Client: My target is a GIY-YIG nuclease family protein from Spongiibacteraceae, possibly just one domain of it: MTTDTRPWWVYVLLCRDGRTYTGMALNVEARYEAHLSGRGSLFTRINKPVCIVGARQFNTRTEAHREELALKKAGRYWVRRWCRTNPYTQLSSS

My starting nanobody is: QVQLQESGGGLVQPGGSLRLSCAASGSSISDYAMGWYRQAPGKQRELVAAIYTRGDTQYADSVKGRFTISRDNAKNTVYLQMNSLKPEDTAVYYCTALDTKTNKRYWGQGTQVTVSS

Here is the predicted structure of the unmutated complex.
Amino acid sequence: MTTDTRPWWVYVLLCRDGRTYTGMALNVEARYEAHLSGRGSLFTRINKPVCIVGARQFNTRTEAHREELALKKAGRYWVRRWCRTNPYTQLSSS
Amino acid sequence: QVQLQESGGGLVQPGGSLRLSCAASGSSISDYAMGWYRQAPGKQRELVAAIYTRGDTQYADSVKGRFTISRDNAKNTVYLQMNSLKPEDTAVYYCTALDTKTNKRYWGQGTQVTVSS
Repeated sequence: MTTDTRPWWVYVLLCRDGRTYTGMALNVEARYEAHLSGRGSLFTRINKPVCIVGARQFNTRTEAHREELALKKAGRYWVRRWCRTNPYTQLSSS
Repeated sequence: QVQLQESGGGLVQPGGSLRLSCAASGSSISDYAMGWYRQAPGKQRELVAAIYTRGDTQYADSVKGRFTISRDNAKNTVYLQMNSLKPEDTAVYYCTALDTKTNKRYWGQGTQVTVSS
């Protein structure tokens, strides 16, 4: 996907204690490596991620940020439903 | 820059096993997140398994318990052991390497796996 703006992703991680972490990145896998090494956030440093469970690409940073905020406010069941709708099983071409 | 060459694909009956290999050259795979993706005709390319630089793994739900990704750093090679194969596993399987410092992704040319009676 190519636009005049960089394609941002919203992603969701499942962590060891069963909670989820929501973030934004231009490259989800590279950001996940940072989380696995303890350099991603305090939350995931304490509560190591197990897997990437959802991801969705947006055309603009503003759209991705809006979705990230919505997911951070959402309850656990809505976040898990979002991940089923947006599973981390596909890549955009690069 | 890394170059990837897959091998080990073929025709196998349901319930059978195959082991795919991905030989890397040009760089050590130790600095790369490695993975296998697959693409069936008319479908989007999808994650099968990933192995990250520190050894953590991730699998698609459809292959958990049947497939195992591993690496051999001495041989600069990544493997996908595929057991209990089903017709729905039929696809071209691609090895991939992600350089997490540059965000560049490299792909092999693919190896065909066909599961049929």

How does it sit?

Consultant: Everything I say about structures and binding is predicted, with nothing measured. Numbering each chain sequentially, the binder's CDR2 lies along the target helix carrying Tyr32, Glu33, Leu36 and Ser37, and reaches target Lys48, Cys51 and Ile52. CDR3 meets target Asn27, Glu29 and Ala30, while the framework holds the target's tail from Tyr88 to Leu91.

Client: Take the first step, R54H in CDR2.

Consultant: It ranks lower than the start, which remains the parent. Histidine touches target Ser37 just as arginine does, so the contacts don't explain the loss.

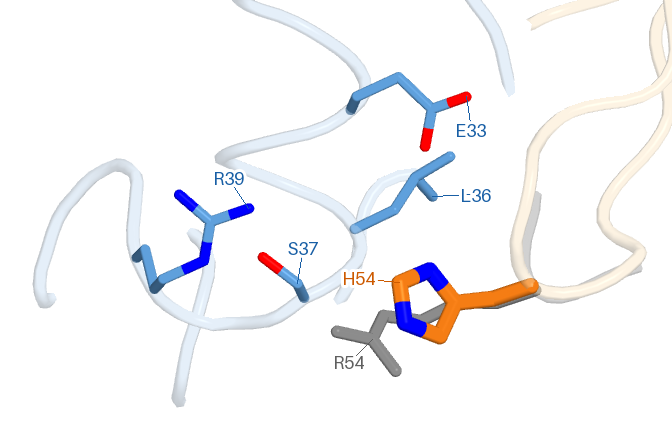
R54H near target Ser37 and Arg39, with the old side chain gray, the new one orange and target residues blue. The close-ups each come from a single predicted structure, whose polar contacts are dashed; the description keeps to bonds found in a majority of the models.

Client: What about D56G/Q58N, also in CDR2?

Consultant: That is a large predicted loss, with no reliable placement of the binder. In the parent, Asp56 rests against target Leu36 and forms a salt bridge with Lys48, while Gln58 hydrogen-bonds to the backbone of target Ile52. Glycine removes the charge and asparagine shortens the reach; either could be responsible.

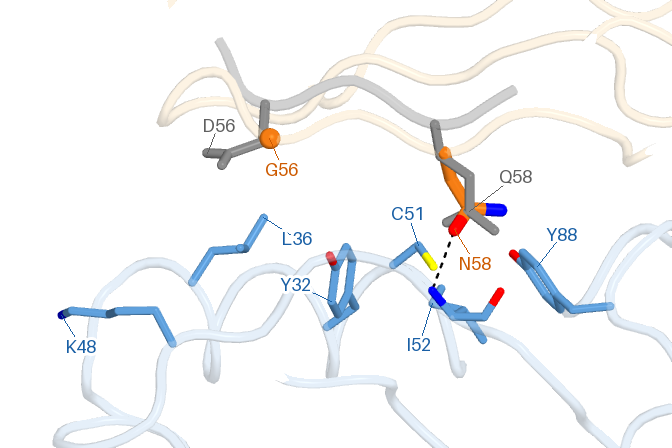
D56G/Q58N with target Leu36, Lys48, Cys51 and Ile52.

Client: And Y52R in CDR2 with N103G in CDR3?

Consultant: The pair is predicted to bind far worse, and its position is uncertain. It gives up the ring lying against target Tyr32, Glu33 and Leu36, along with the side chain touching target Asn27. I can't separate their effects.

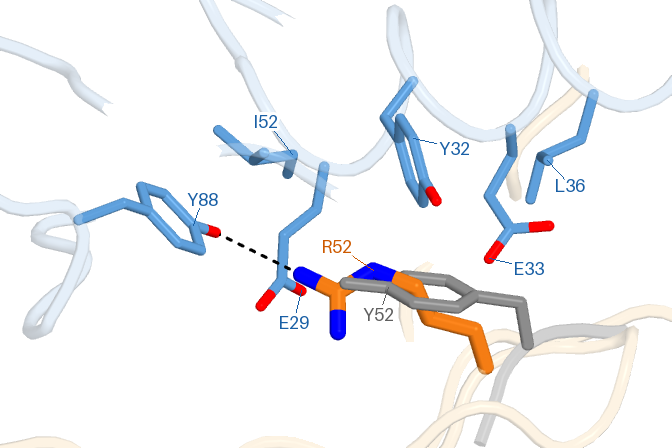
Y52R with target Tyr32, Glu33 and Leu36.

Client: How does D56F fare?

Consultant: It ranks far lower, without a dependable pose. Phenylalanine might seem to suit target Leu36, but it is bulky and cannot pair with Lys48 as aspartate does.

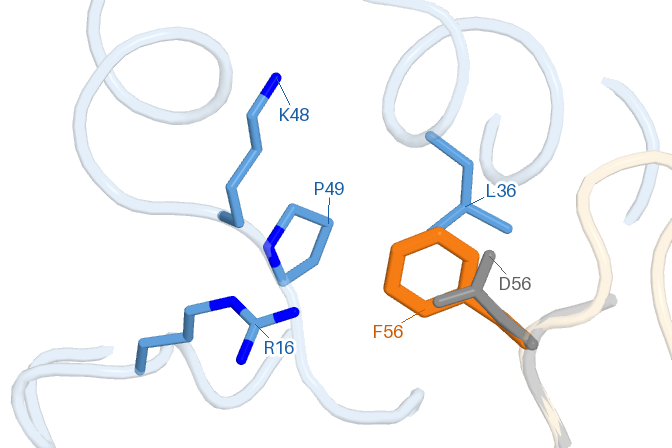
D56F with target Leu36, Lys48 and Pro49.

Client: What does N103Y do?

Consultant: It is predicted to improve binding and becomes the parent. Asparagine touches only target Asn27, whereas tyrosine also covers Leu26 and Ala30. The ring probably helps by burying those nonpolar side chains.

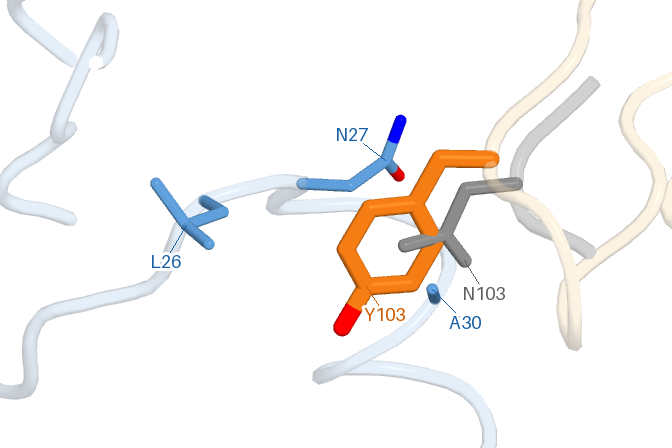
N103Y with target Leu26, Asn27 and Ala30.

Client: Then L98A/Y103R, both in CDR3?

Consultant: This is far inferior by the score. Leu98 lies against target Asn27 and Glu29, but alanine only grazes Glu29. Arg103 keeps target Asn27 while losing Leu26 and Ala30, and the binder's Asp56 loses its salt bridge. Thinner packing is a plausible cause, though neither swap is isolated.

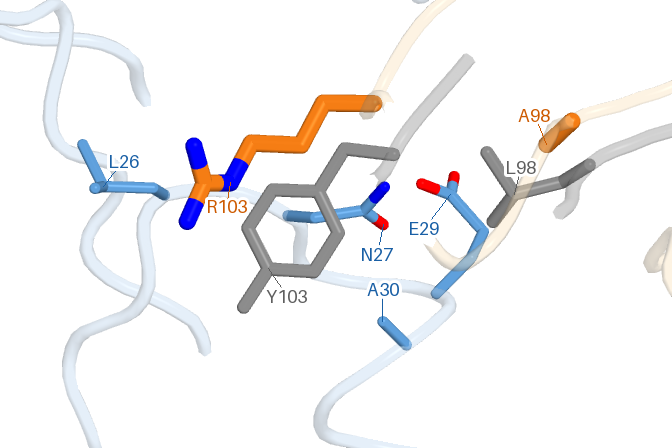
L98A/Y103R with target Leu26, Asn27, Glu29 and Ala30.

Client: Suppose we make D56N.

Consultant: That is predicted to impair binding sharply. Asparagine is about the same size and still touches target Leu36, but the salt bridge to Lys48 disappears. This suggests that the negative charge matters here.

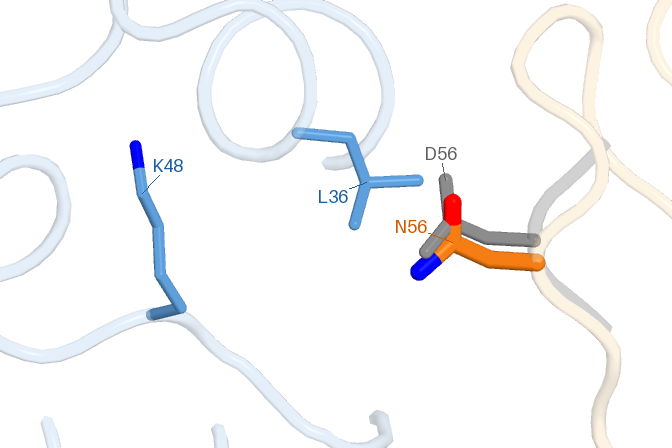
D56N with target Leu36 and Lys48.

Client: What of A33P in CDR1 together with L98I?

Consultant: They give a predicted gain, and both carry forward. Proline settles against target Glu33, which alanine only brushes, and isoleucine keeps target Glu29 while releasing Asn27. The binder's Tyr52 now reaches Glu29 and its Leu47 makes a backbone hydrogen bond with target Thr89, although Gln58 and Thr100 lose some packing. Proline may also stiffen the loop, but the credit belongs to the pair.

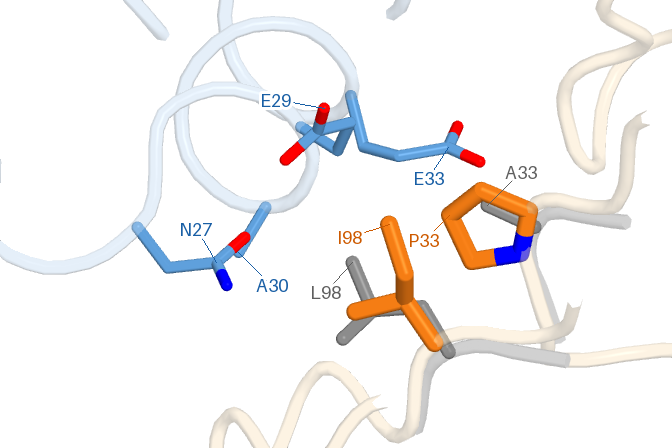
A33P/L98I with target Asn27, Glu29 and Glu33.

Client: How about R54I?

Consultant: It is predicted to bind much worse. Isoleucine touches target Leu36 instead of Ser37, and the binder's Tyr52 slips off target Glu29. A short, branched side chain may fit poorly at this end of the helix.

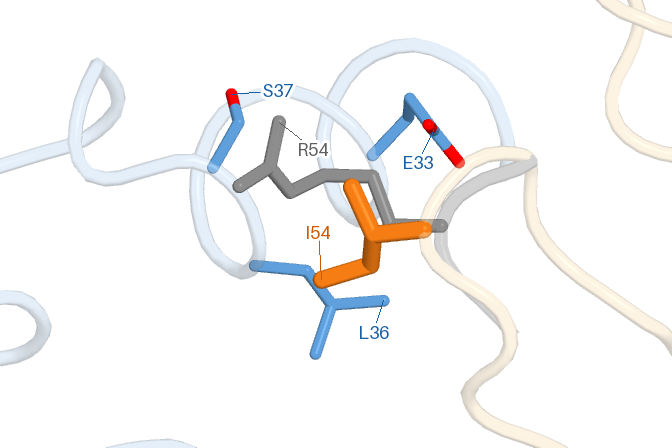
R54I with target Glu33, Leu36 and Ser37.

Client: And R54M/D56N?

Consultant: That ranks lower. Methionine keeps target Ser37 and adds Leu36, while Asn56 touches Leu36 as aspartate does. This parent's model lacks the salt bridge to target Lys48, so the contacts offer no clear reason for the drop.

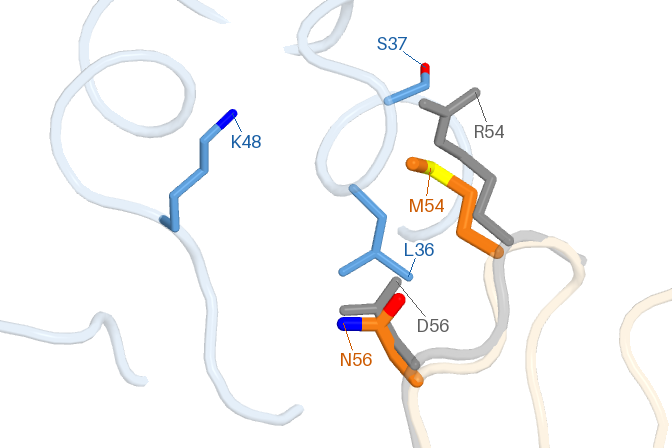
R54M/D56N with target Leu36, Ser37 and Lys48.

Client: What happens with Y52L plus R105Y in CDR3?

Consultant: A large predicted loss follows, and the binder finds no convincing position. Leucine is smaller than the ring spanning target Glu29, Tyr32, Glu33 and Leu36, and tyrosine cannot replace the salt bridge from Arg105 to Glu29. Either or both could matter.

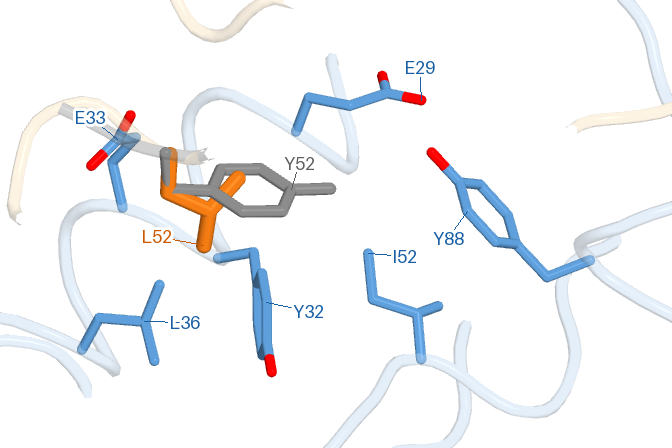
Y52L overlaid on the parent's pose, with target Glu29, Tyr32, Glu33 and Leu36.

Client: Consider Y52W/I98V.

Consultant: It is superior by the score and becomes the parent. Tryptophan keeps tyrosine's partners on the helix and extends to target Ile52, while valine still touches target Glu29. The broader ring plausibly fills this largely nonpolar patch better, though the valine may contribute too.

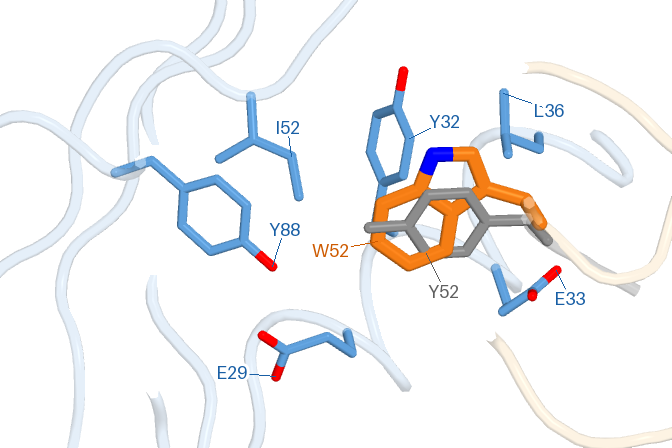
Y52W with target Glu29, Tyr32, Glu33, Leu36 and Ile52.

Client: From there, W52R?

Consultant: It ranks far lower, with no trustworthy pose. Target Glu29 and Glu33 might seem to invite a positive charge, but arginine probably cannot replace a broad ring against Tyr32, Leu36 and Ile52. Here the swap is made alone, so the loss traces to this position.

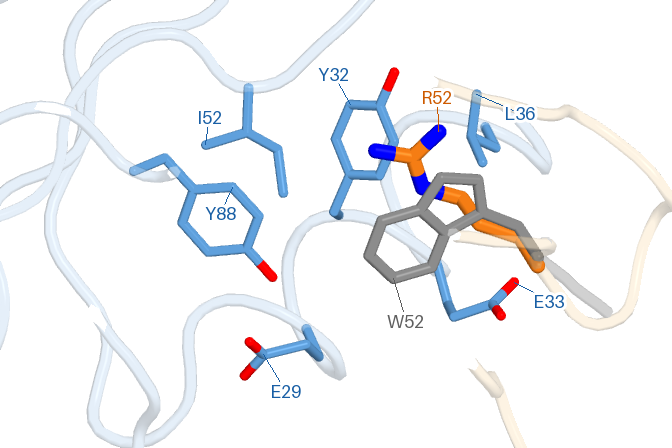
W52R overlaid on the parent's pose, with target Tyr32, Glu33, Leu36 and Ile52.

Client: Where does Y103L/R105L land?

Consultant: It is predicted to impair binding severely, and the placement becomes unreliable. The pair removes both the ring over target Leu26, Asn27 and Ala30 and the salt bridge to Glu29. Leucine supplies neither a flat face nor a charge, but I can't apportion the loss.

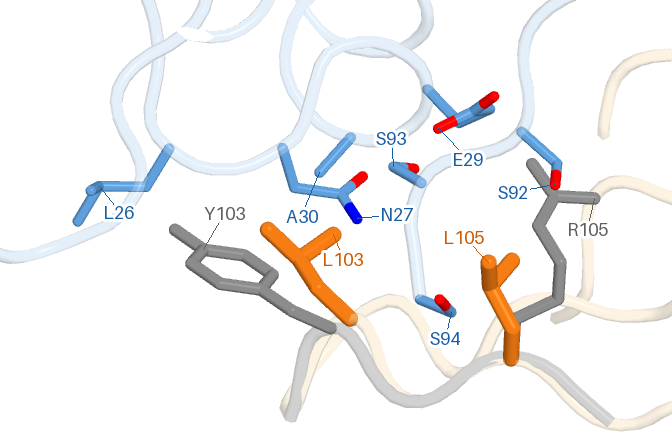
Y103L/R105L overlaid on the parent's pose, with target Leu26, Asn27, Glu29 and Ala30.

Client: And T53V/D56R in CDR2?

Consultant: That is inferior by the score. Valine keeps the backbone hydrogen bond to target Glu33 but lacks threonine's hydroxyl and the bond it makes. Arg56 trades target Leu36 and the Lys48 salt bridge, present in this parent, for a hydrogen bond to the backbone of Pro49. New framework contacts with target Leu91 apparently don't compensate.

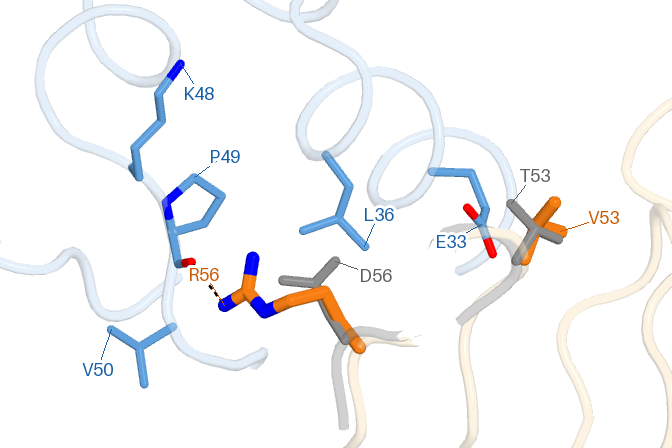
T53V/D56R with target Glu33, Leu36, Lys48 and Pro49.

Client: What does P33L give?

Consultant: It gives a large predicted loss. Leucine keeps target Glu33 and reaches Glu29, but the binder's Trp52 and Val98 stop packing against Glu29, and its Thr100 leaves target Ala30. Despite new hydrogen bonds from Trp52 and Tyr103, the bigger side chain seems to crowd its neighbors.

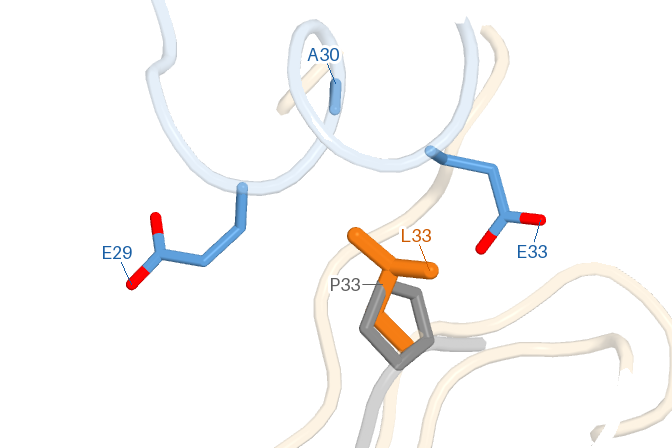
P33L with target Glu29, Ala30 and Glu33.

Client: Which design is best overall?

Consultant: The one carrying A33P/Y52W/L98V/N103Y. It ranks far higher than the start and has a confidently predicted interface: QVQLQESGGGLVQPGGSLRLSCAASGSSISDYPMGWYRQAPGKQRELVAAIWTRGDTQYADSVKGRFTISRDNAKNTVYLQMNSLKPEDTAVYYCTAVDTKTYKRYWGQGTQVTVSS

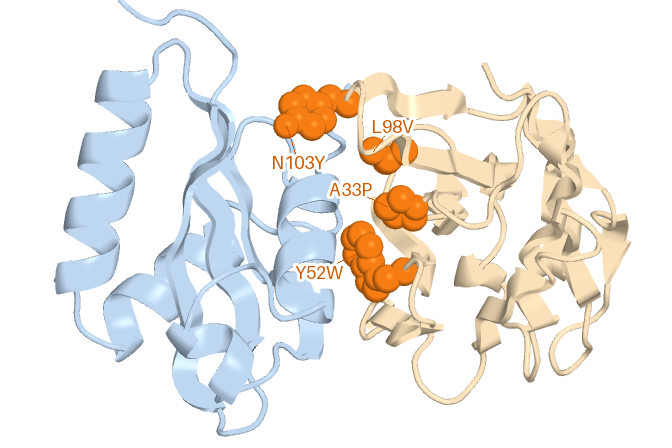
The whole final complex, with the target pale blue, the binder pale orange and side chains that differ from the start as orange spheres.

Client: So what does this target want from a binder?

Consultant: The predictions favor aromatic rings at two binder positions: tryptophan at 52, against the target helix and Ile52, and tyrosine at 103, over target Leu26, Asn27 and Ala30. Between them they favor compact residues, Pro33 against target Glu33 and Val98 against Glu29, though each arrives with another swap.

They also favor keeping the binder's polar contacts: Asp56 with target Lys48, Thr53 with Glu33, Gln58 with the Ile52 backbone and Arg105 with Glu29. Of these, only Asp56 is changed on its own. Binder Arg54 outranks the replacements tried, despite lying near target Arg39. Framework Tyr37, Leu47 and Trp107 hold the target's tail and go untested.

The predictions argue against arginine at binder position 52, leucine at 33, histidine or isoleucine at 54, and removing the negative charge at 56.